User: What surface does this 66-residue minibinder cover on its target, an IPExxxVDY family protein from Flavobacteriaceae?

Target: MAKLILDTPIDIDFKLIGLNANLEPFKLAFLINQKLHLAFRRKEEDITLIHQGYKINFALYSYCDPKTECVLYFIQNKSKYIDQKPKFVASLFENEQEVMGKFLIESHKQCDYFIKIEDESKRFKTKKLSMQLNEIPQIVSAYEIATETLKSPENLTFE

Starting binder: MMSIEELVKKVKKILEDNPEEVAEELASMIVENFSDEVISEVMSKLNPKQRKKFERFLQDYFQKNQ

Computed backbone of the complex, before any changes:
């Protein structure tokens, strides 16, 4: 079998929360920061995928918790932007819908955003965070994702 | 009154040519006067560097105006 151990070399040592919320990333980051006393900040880098020659960007925010030294990322799952400089206007119009709406994690298209938790101690209280997120009225749902169910976990192993 | 294309052109020029204080005033004006749908459309027409810079200014605006 060609895929017997393809994902085994990738050690997944982070926790993941999926979020459903119909807000711009900067507004949702603000609400999370305000309500949960975090400080997510827009990073200089995006997460980037290459699809059919198009460069597709996903927004990335980060926060290092000074108390636990855990690193948290707030990550967009749905592409709203095409980063390719278009020179074929007709081709761009024909392909724009195919490229727009591209997902960072295709196995979890229902998620608008993720929060990725890097915690070497494995003591970060991920369930508490998801419960607090669910108390924010603008968040429809927040839930832990079993990371072994991800089909493209390498897309979340940036930096 | 102002079209999306005119707004995008203004945003791009200010992000390229102006000090951070002027860009913050632009971000404030945009958030106070335009819907999220308009803001999203403006961002979709920015390159990644411009979009990230604009997003940071929008974050700062909300922080200041709590």
């Amino acid at each position: 079998m060609a895929k017997l151990i393809l994902d085994t070399p990738i050690d997944i040592d982070f926790k993941l929360i999926g979020l459903n919320a119909n807000l711009e990333p900067f507004k949702l980051a603000f609400l999370i920061n305000q309500k949960l006393h975090l400080a997510f900040r827009r990073k200089e880098e995006d997460i980037t995928l290459i699809h059919q020659g198009y460069k597709i960007n996903f927004a990335l925010y980060s926060y290092c918790d000074p108390k636990t030294e855990c690193v948290l990322y707030f990550i967009q799952n749905k592409s709203k932007y095409i980063d390719q400089k278009p020179k074929f206007v007709a081709s761009l119009f024909e392909n724009e819908q195919e490229v727009m709406g591209k997902f960072l994690i295709e196995s979890h298209k229902q998620c608008d955003y993720f929060i990725k938790i890097e915690d070497e101690s494995k003591r970060f209280k991920t369930k508490k965070l998801s419960m607090q997120l669910n108390e924010i009225p603008q968040i429809v749902s927040a839930y832990e994702i079993a990371t072994e169910t991800l089909k493209s976990p390498e897309n979340l192993t940036f930096e | 009154m102002m079209s999306i294309e005119e707004l995008v052109k203004k945003v791009k020029k200010i992000l390229e040519d102006n000090p951070e204080e002027v860009a913050e005033e632009l971000a404030s004006m945009i958030v106070e006067n335009f819907s999220d749908e308009v803001i999203s459309e403006v961002m979709s027409k920015l390159n990644p560097k411009q979009r990230k810079k604009f997003e940071r200014f929008l974050q700062d605006y909300f922080q200041k105006n709590q």

Model: Its third and fourth helices cover a helical patch of the target bearing Phe26, Lys27 and Phe30, a charged loop including Arg41, Arg42 and Glu44, and nearby Tyr61, Tyr81 and Asp83. All structures and effects discussed here are computed predictions, plausible but untested by experiment.

User: The first trial is Arg56Ser, in the binder's fourth helix. Is it a stronger binder than the start?

Model: No, it is predicted to be weaker. Arg56 forms a salt bridge with target Glu44 and hydrogen-bonds to the backbone of target Arg42. Serine probably lacks the reach and charge to hold that loop, and the variant has no reliable placement. The start remains the working design.

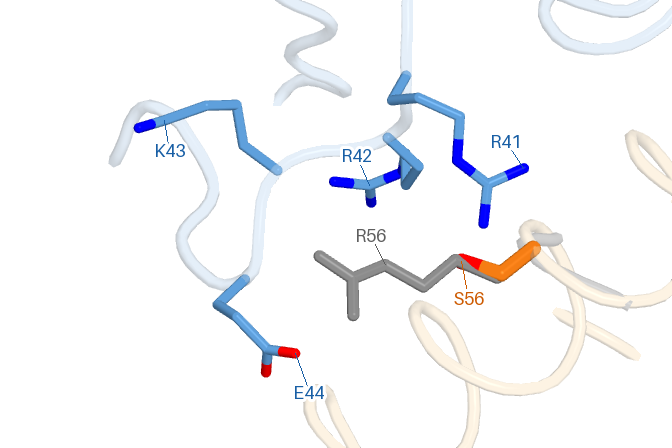
Arg56Ser, with the old side chain gray, the new one orange, and target Arg41, Arg42, Lys43 and Glu44 blue. These views use one predicted model apiece and draw its polar contacts as dashes; a bond that most other predictions lack is treated as absent in the text.

User: Does Pro48His, early in the fourth helix, impair binding?

Model: No, predicted binding is left intact. Proline rests against target Asp83. Histidine keeps that contact, touches target Asn57 and hydrogen-bonds to target Asp46, while binder Glu55 loses its packing on target Arg42. The added contacts bring no clear advantage, so proline stays.

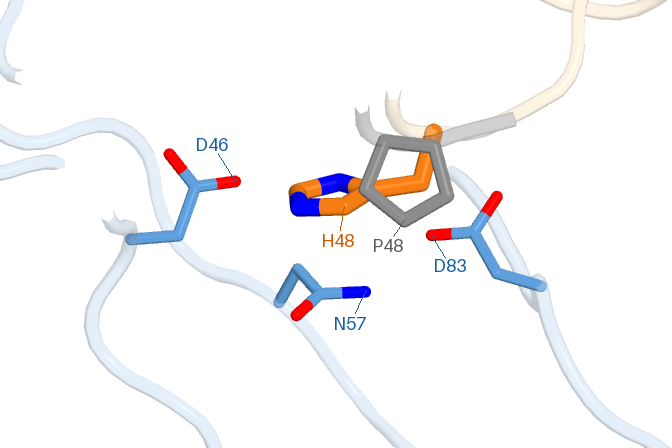
Pro48His beside target Asp46, Asn57 and Asp83.

User: Do Arg51His, Asp60Asn and Phe62Trp together favor or disfavor binding?

Model: They disfavor it in the predictions. Among these fourth-helix residues, Arg51 lies against target Tyr81, Asp60 pairs with target Arg41, and Phe62 meets target Phe26, Lys27 and Phe30. The variant cannot be placed with confidence, and no single edit can be blamed. All are dropped.

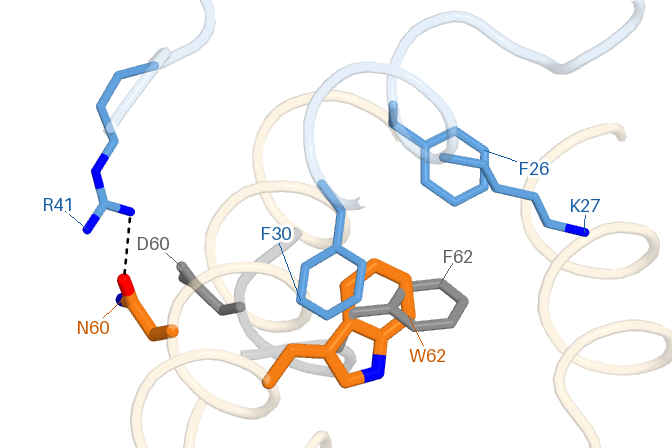
Phe62Trp and Asp60Asn with target Phe26, Lys27, Phe30 and Arg41.

User: What is the effect of Ser44Ala, in the third helix?

Model: Neutral, as modelled. Both serine and alanine sit against target Tyr81, suggesting that the hydroxyl contributes little here. The working design keeps serine.

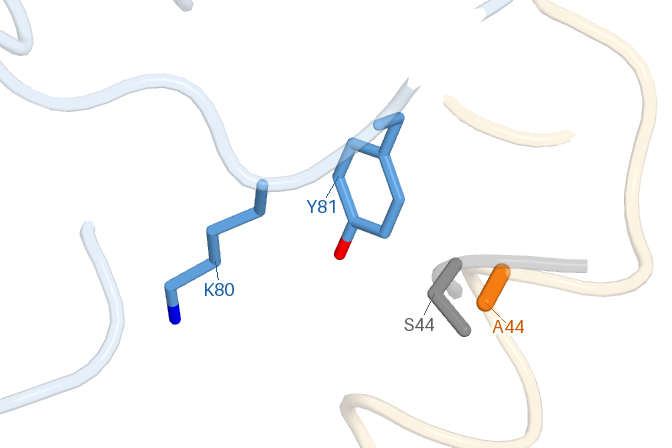
Ser44Ala near target Lys80 and Tyr81.

User: Can Glu55Arg, in the fourth helix, out-bind the working design?

Model: No, it is expected to fall short. Glu55 makes a salt bridge with target Arg42 and a hydrogen bond with target Tyr61. No dependable arrangement emerges for the variant, but a positive charge facing that arginine would plausibly be repelled. Glutamate stays.

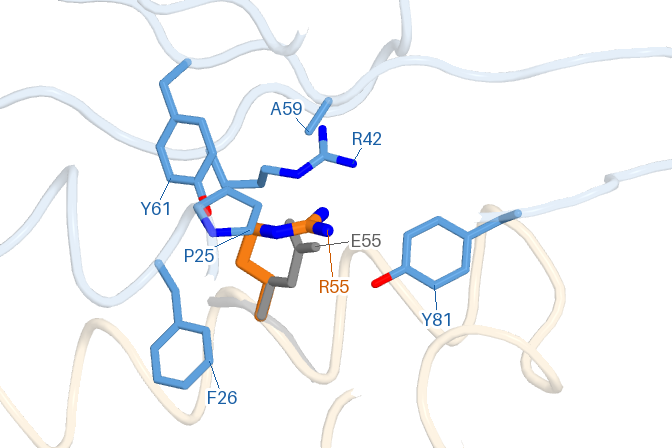
Glu55Arg laid onto the earlier design's pose, with target Phe26, Arg42 and Tyr61.

User: Is the Lys52Arg variant a stronger binder than the working design?

Model: Yes, it is predicted to be stronger. From the fourth helix, lysine contacts target Arg42 and Glu44, hydrogen-bonding to the latter's backbone. Arginine preserves all this, reaches target Glu45 and adds a salt bridge to target Asp46. Its broad charged group seems well suited to this acidic stretch. The edit is carried forward.

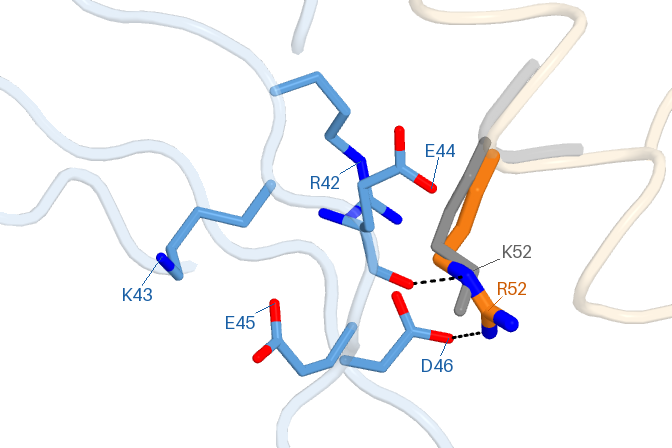
Lys52Arg along target residues Arg42 to Asp46.

User: Does Gln59Phe, further along that helix, impair binding?

Model: Yes, modelled binding is impaired. Glutamine hydrogen-bonds to target Arg41 and the backbones of target Phe40 and Arg42. Phenylalanine gives those bonds up and spreads onto target Phe26, Ala29, Phe30 and Phe40. In this design, the extra packing apparently does not repay the loss, so glutamine is retained.

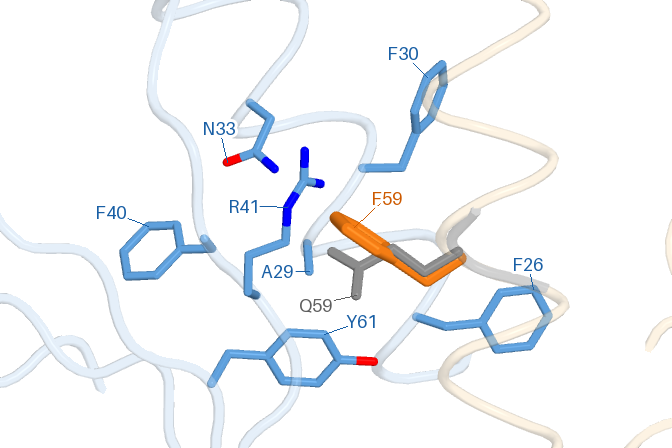
Gln59Phe among target Phe26, Ala29, Phe30, Phe40, Arg41 and Tyr61.

User: Does combining Asp36Ile, Arg52Met and Phe62Tyr favor or disfavor binding?

Model: It is computed to disfavor binding. In the third helix, Ile36 touches target Phe26 and Phe30 but forfeits the salt bridge to target Lys27. Met52 keeps only packing on target Glu44, and Tyr62 only on target Phe30. The binder shifts, losing contacts with target Tyr81 and Asp83. Lost charge pairing may contribute, though the edits cannot be judged separately. None is kept.

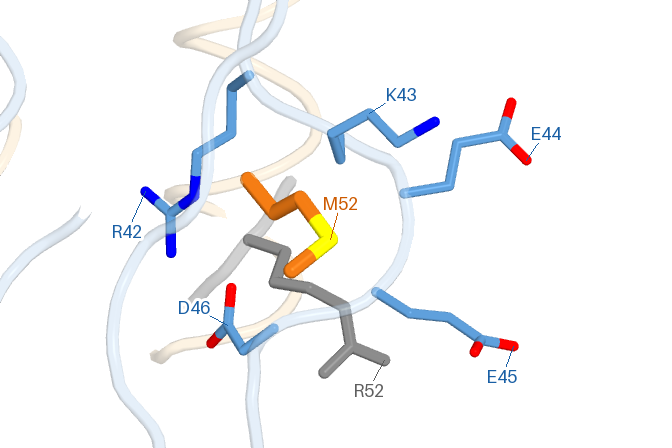
Arg52Met with target Arg42, Glu44, Glu45 and Asp46.

User: What is the effect of Glu55Asp?

Model: Positive, by prediction. Aspartate retains the salt bridge to target Arg42 and the hydrogen bond to target Tyr61, and now also packs against that tyrosine. Elsewhere, binder Ser40 reaches target Glu24, and binder Arg56 moves its hydrogen bond from the backbone of target Arg42 to that of Lys43. The shorter acid may let the helix settle closer. Asp55 joins the working design.

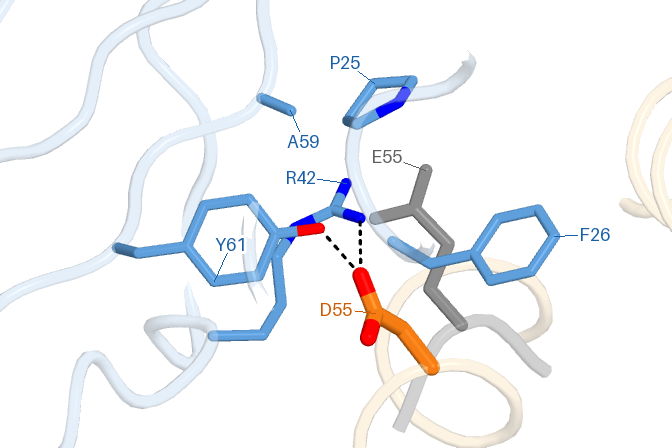
Glu55Asp beside target Pro25, Phe26, Arg42 and Tyr61.

User: With Asp55 in place, can Gln59Phe out-bind the working design?

Model: Yes, the prediction is that it can. Phenylalanine again sacrifices hydrogen bonds to the target's backbone, and lies against target Phe26, Ala29, Phe30, Arg41 and Tyr61. This time, binder Asp55 also gains a hydrogen bond to the backbone of target Phe26. Only position 55 differs from the earlier attempt, so the shorter acid, a helical turn away, may allow a seating that suits the ring. Phe59 is adopted.

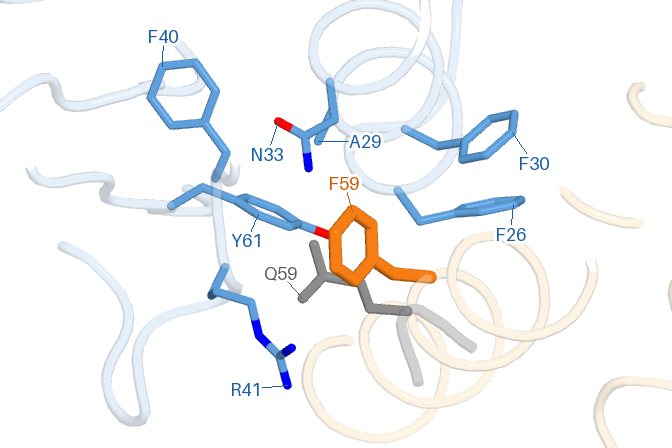
Gln59Phe with target Phe26, Ala29, Phe30, Arg41 and Tyr61.

User: Is a variant with Ser40Glu, Pro48Ala and Asp55Ser a stronger binder?

Model: No, its computed binding is weaker. In the third helix, Glu40 pairs with target Lys80 but replaces a hydrogen bond to target Glu24 with a close approach of like charges. Ala48 loses target Asp83. Ser55 still touches target Phe26, but lacks aspartate's salt bridge and hydrogen bonds. Any of these could matter, and the set is discarded.

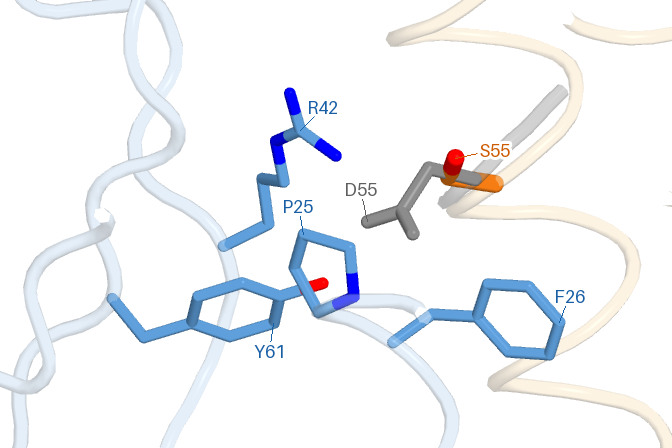
Asp55Ser near target Pro25, Phe26, Arg42 and Tyr61.

User: Does Met43Phe, in the third helix, impair binding?

Model: No, binding is expected to stay about level. Methionine contacts target Phe26, and phenylalanine additionally reaches target Glu24 and Tyr81. Meanwhile, binder Arg52 loses target Asp46 and binder Gln63 loses target Phe30, so gains and losses may cancel. Methionine remains.

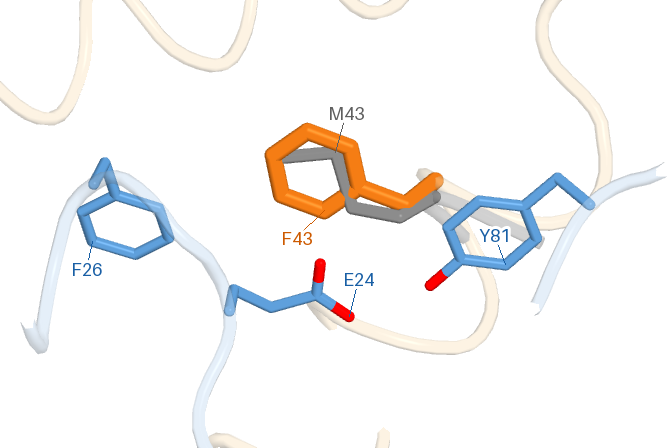
Met43Phe with target Glu24, Phe26 and Tyr81.

User: Does Ser40Asn favor or disfavor binding?

Model: It strongly disfavors predicted binding. Serine hydrogen-bonds to target Glu24, whereas the larger asparagine merely touches it, and binder Gln63 loses contact with target Phe30. The small hydroxyl may fit this spot particularly well, but these modest changes do not fully explain so large a drop. Serine stays.

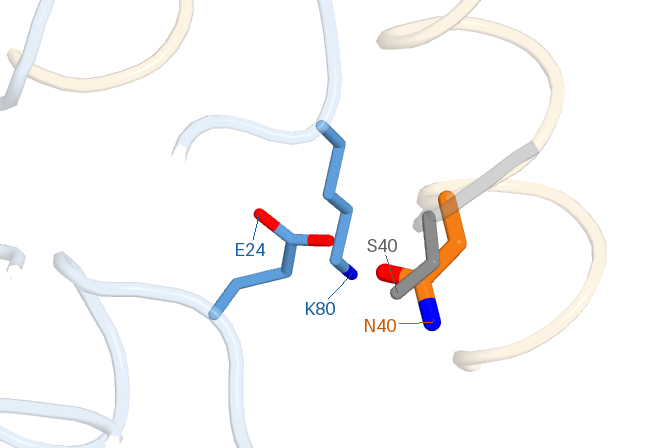
Ser40Asn beside target Glu24 and Lys80.

User: What does Phe62Leu do to binding?

Model: Positive, according to the model. Near the end of the fourth helix, either residue rests on target Phe26 and Phe30, and binder Gln63 again loses the latter. The contacts do not explain the gain, though leucine might fit more easily beside binder Phe59. The working design takes Leu62.

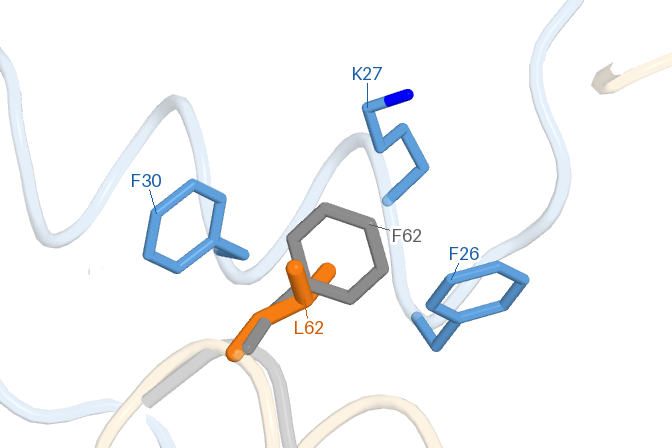
Phe62Leu with target Phe26, Lys27 and Phe30.

User: Can Leu58Lys, a turn back along that helix, out-bind the working design?

Model: No, it is predicted to fall far short. Lysine touches target Phe26 as leucine does, but probably brings a charge into a hydrophobic cluster. Binder Ile39 loses that ring, Asp36 its salt bridge to target Lys27, and Ser40 its hydrogen bond to target Glu24. A restored salt bridge between binder Arg52 and target Asp46 does not compensate. Leucine is kept.

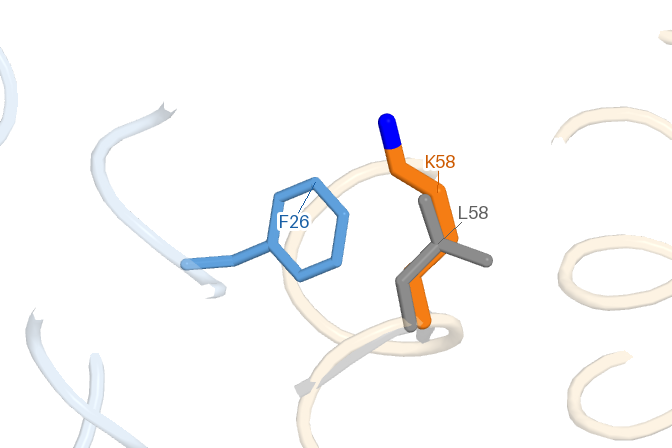
Leu58Lys next to target Phe26.

User: Is the variant with Val31Leu, Pro48Gly and Gln63Met a stronger binder than the working design?

Model: Yes, stronger as modelled. Val31, in the second helix, has no consistent target contact, while leucine reaches target Phe26. Gly48 exchanges proline's packing on target Asn57 and Asp83 for a hydrogen bond from its own backbone to that aspartate. Met63 replaces a hydrogen bond to target Asn33 with packing on that residue and target Phe30. Binder Met43 loses contact with target Tyr81. Fuller coverage of the aromatic patch may help, but no edit can be credited alone. All three are kept.

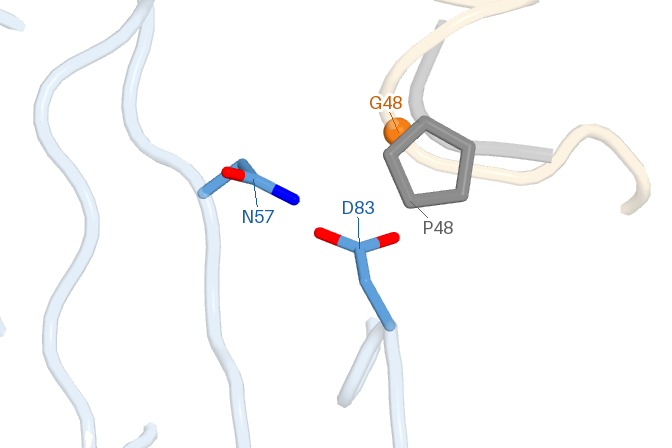
Pro48Gly near target Asn57 and Asp83.

User: Which design comes out best overall?

Model: The one carrying Val31Leu, Pro48Gly, Lys52Arg, Glu55Asp, Gln59Phe, Phe62Leu and Gln63Met. It is predicted to bind far better than the start, with a confidently modelled interface.

Final binder: MMSIEELVKKVKKILEDNPEEVAEELASMILENFSDEVISEVMSKLNGKQRRKFDRFLFDYLMKNQ

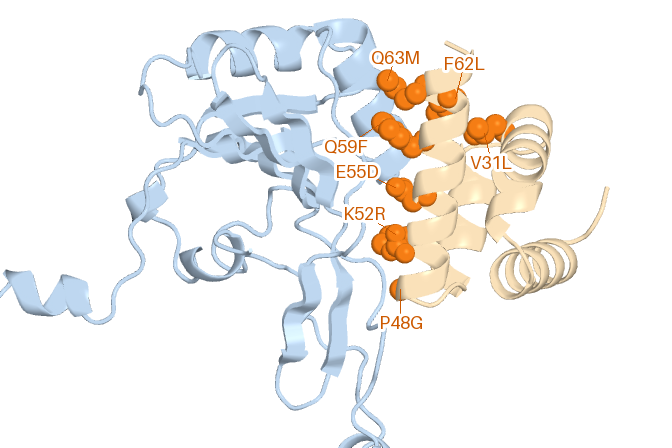
The final complex, with the target pale blue, the binder pale orange and side chains that differ from the start as orange spheres.

User: So what does this target want from a binder?

Model: The predictions favor a hydrophobic cover over target Phe26 and Phe30, supplied by binder Leu31, Ile39, Met43, Leu58, Phe59, Leu62 and Met63. Bulk alone is not rewarded: leucine beats phenylalanine at 62, phenylalanine adds nothing clear at 43, and at 59 it helps alongside Asp55 but hurts alongside Glu55.

Around that cover, they favor well-matched polar groups. Binder position 55 wants a short acid for target Arg42 and Tyr61, positions 52 and 56 suit arginine along the charged loop, and position 40 suits serine facing target Glu24. Binder Asp36 pairs with target Lys27, though its contribution is never isolated. Binder positions 44 and 48 appear more tolerant.

The changes to avoid in the binder are above all lysine at 58 and asparagine at 40, followed by reversing the charge at 55 or shortening Arg56 to serine.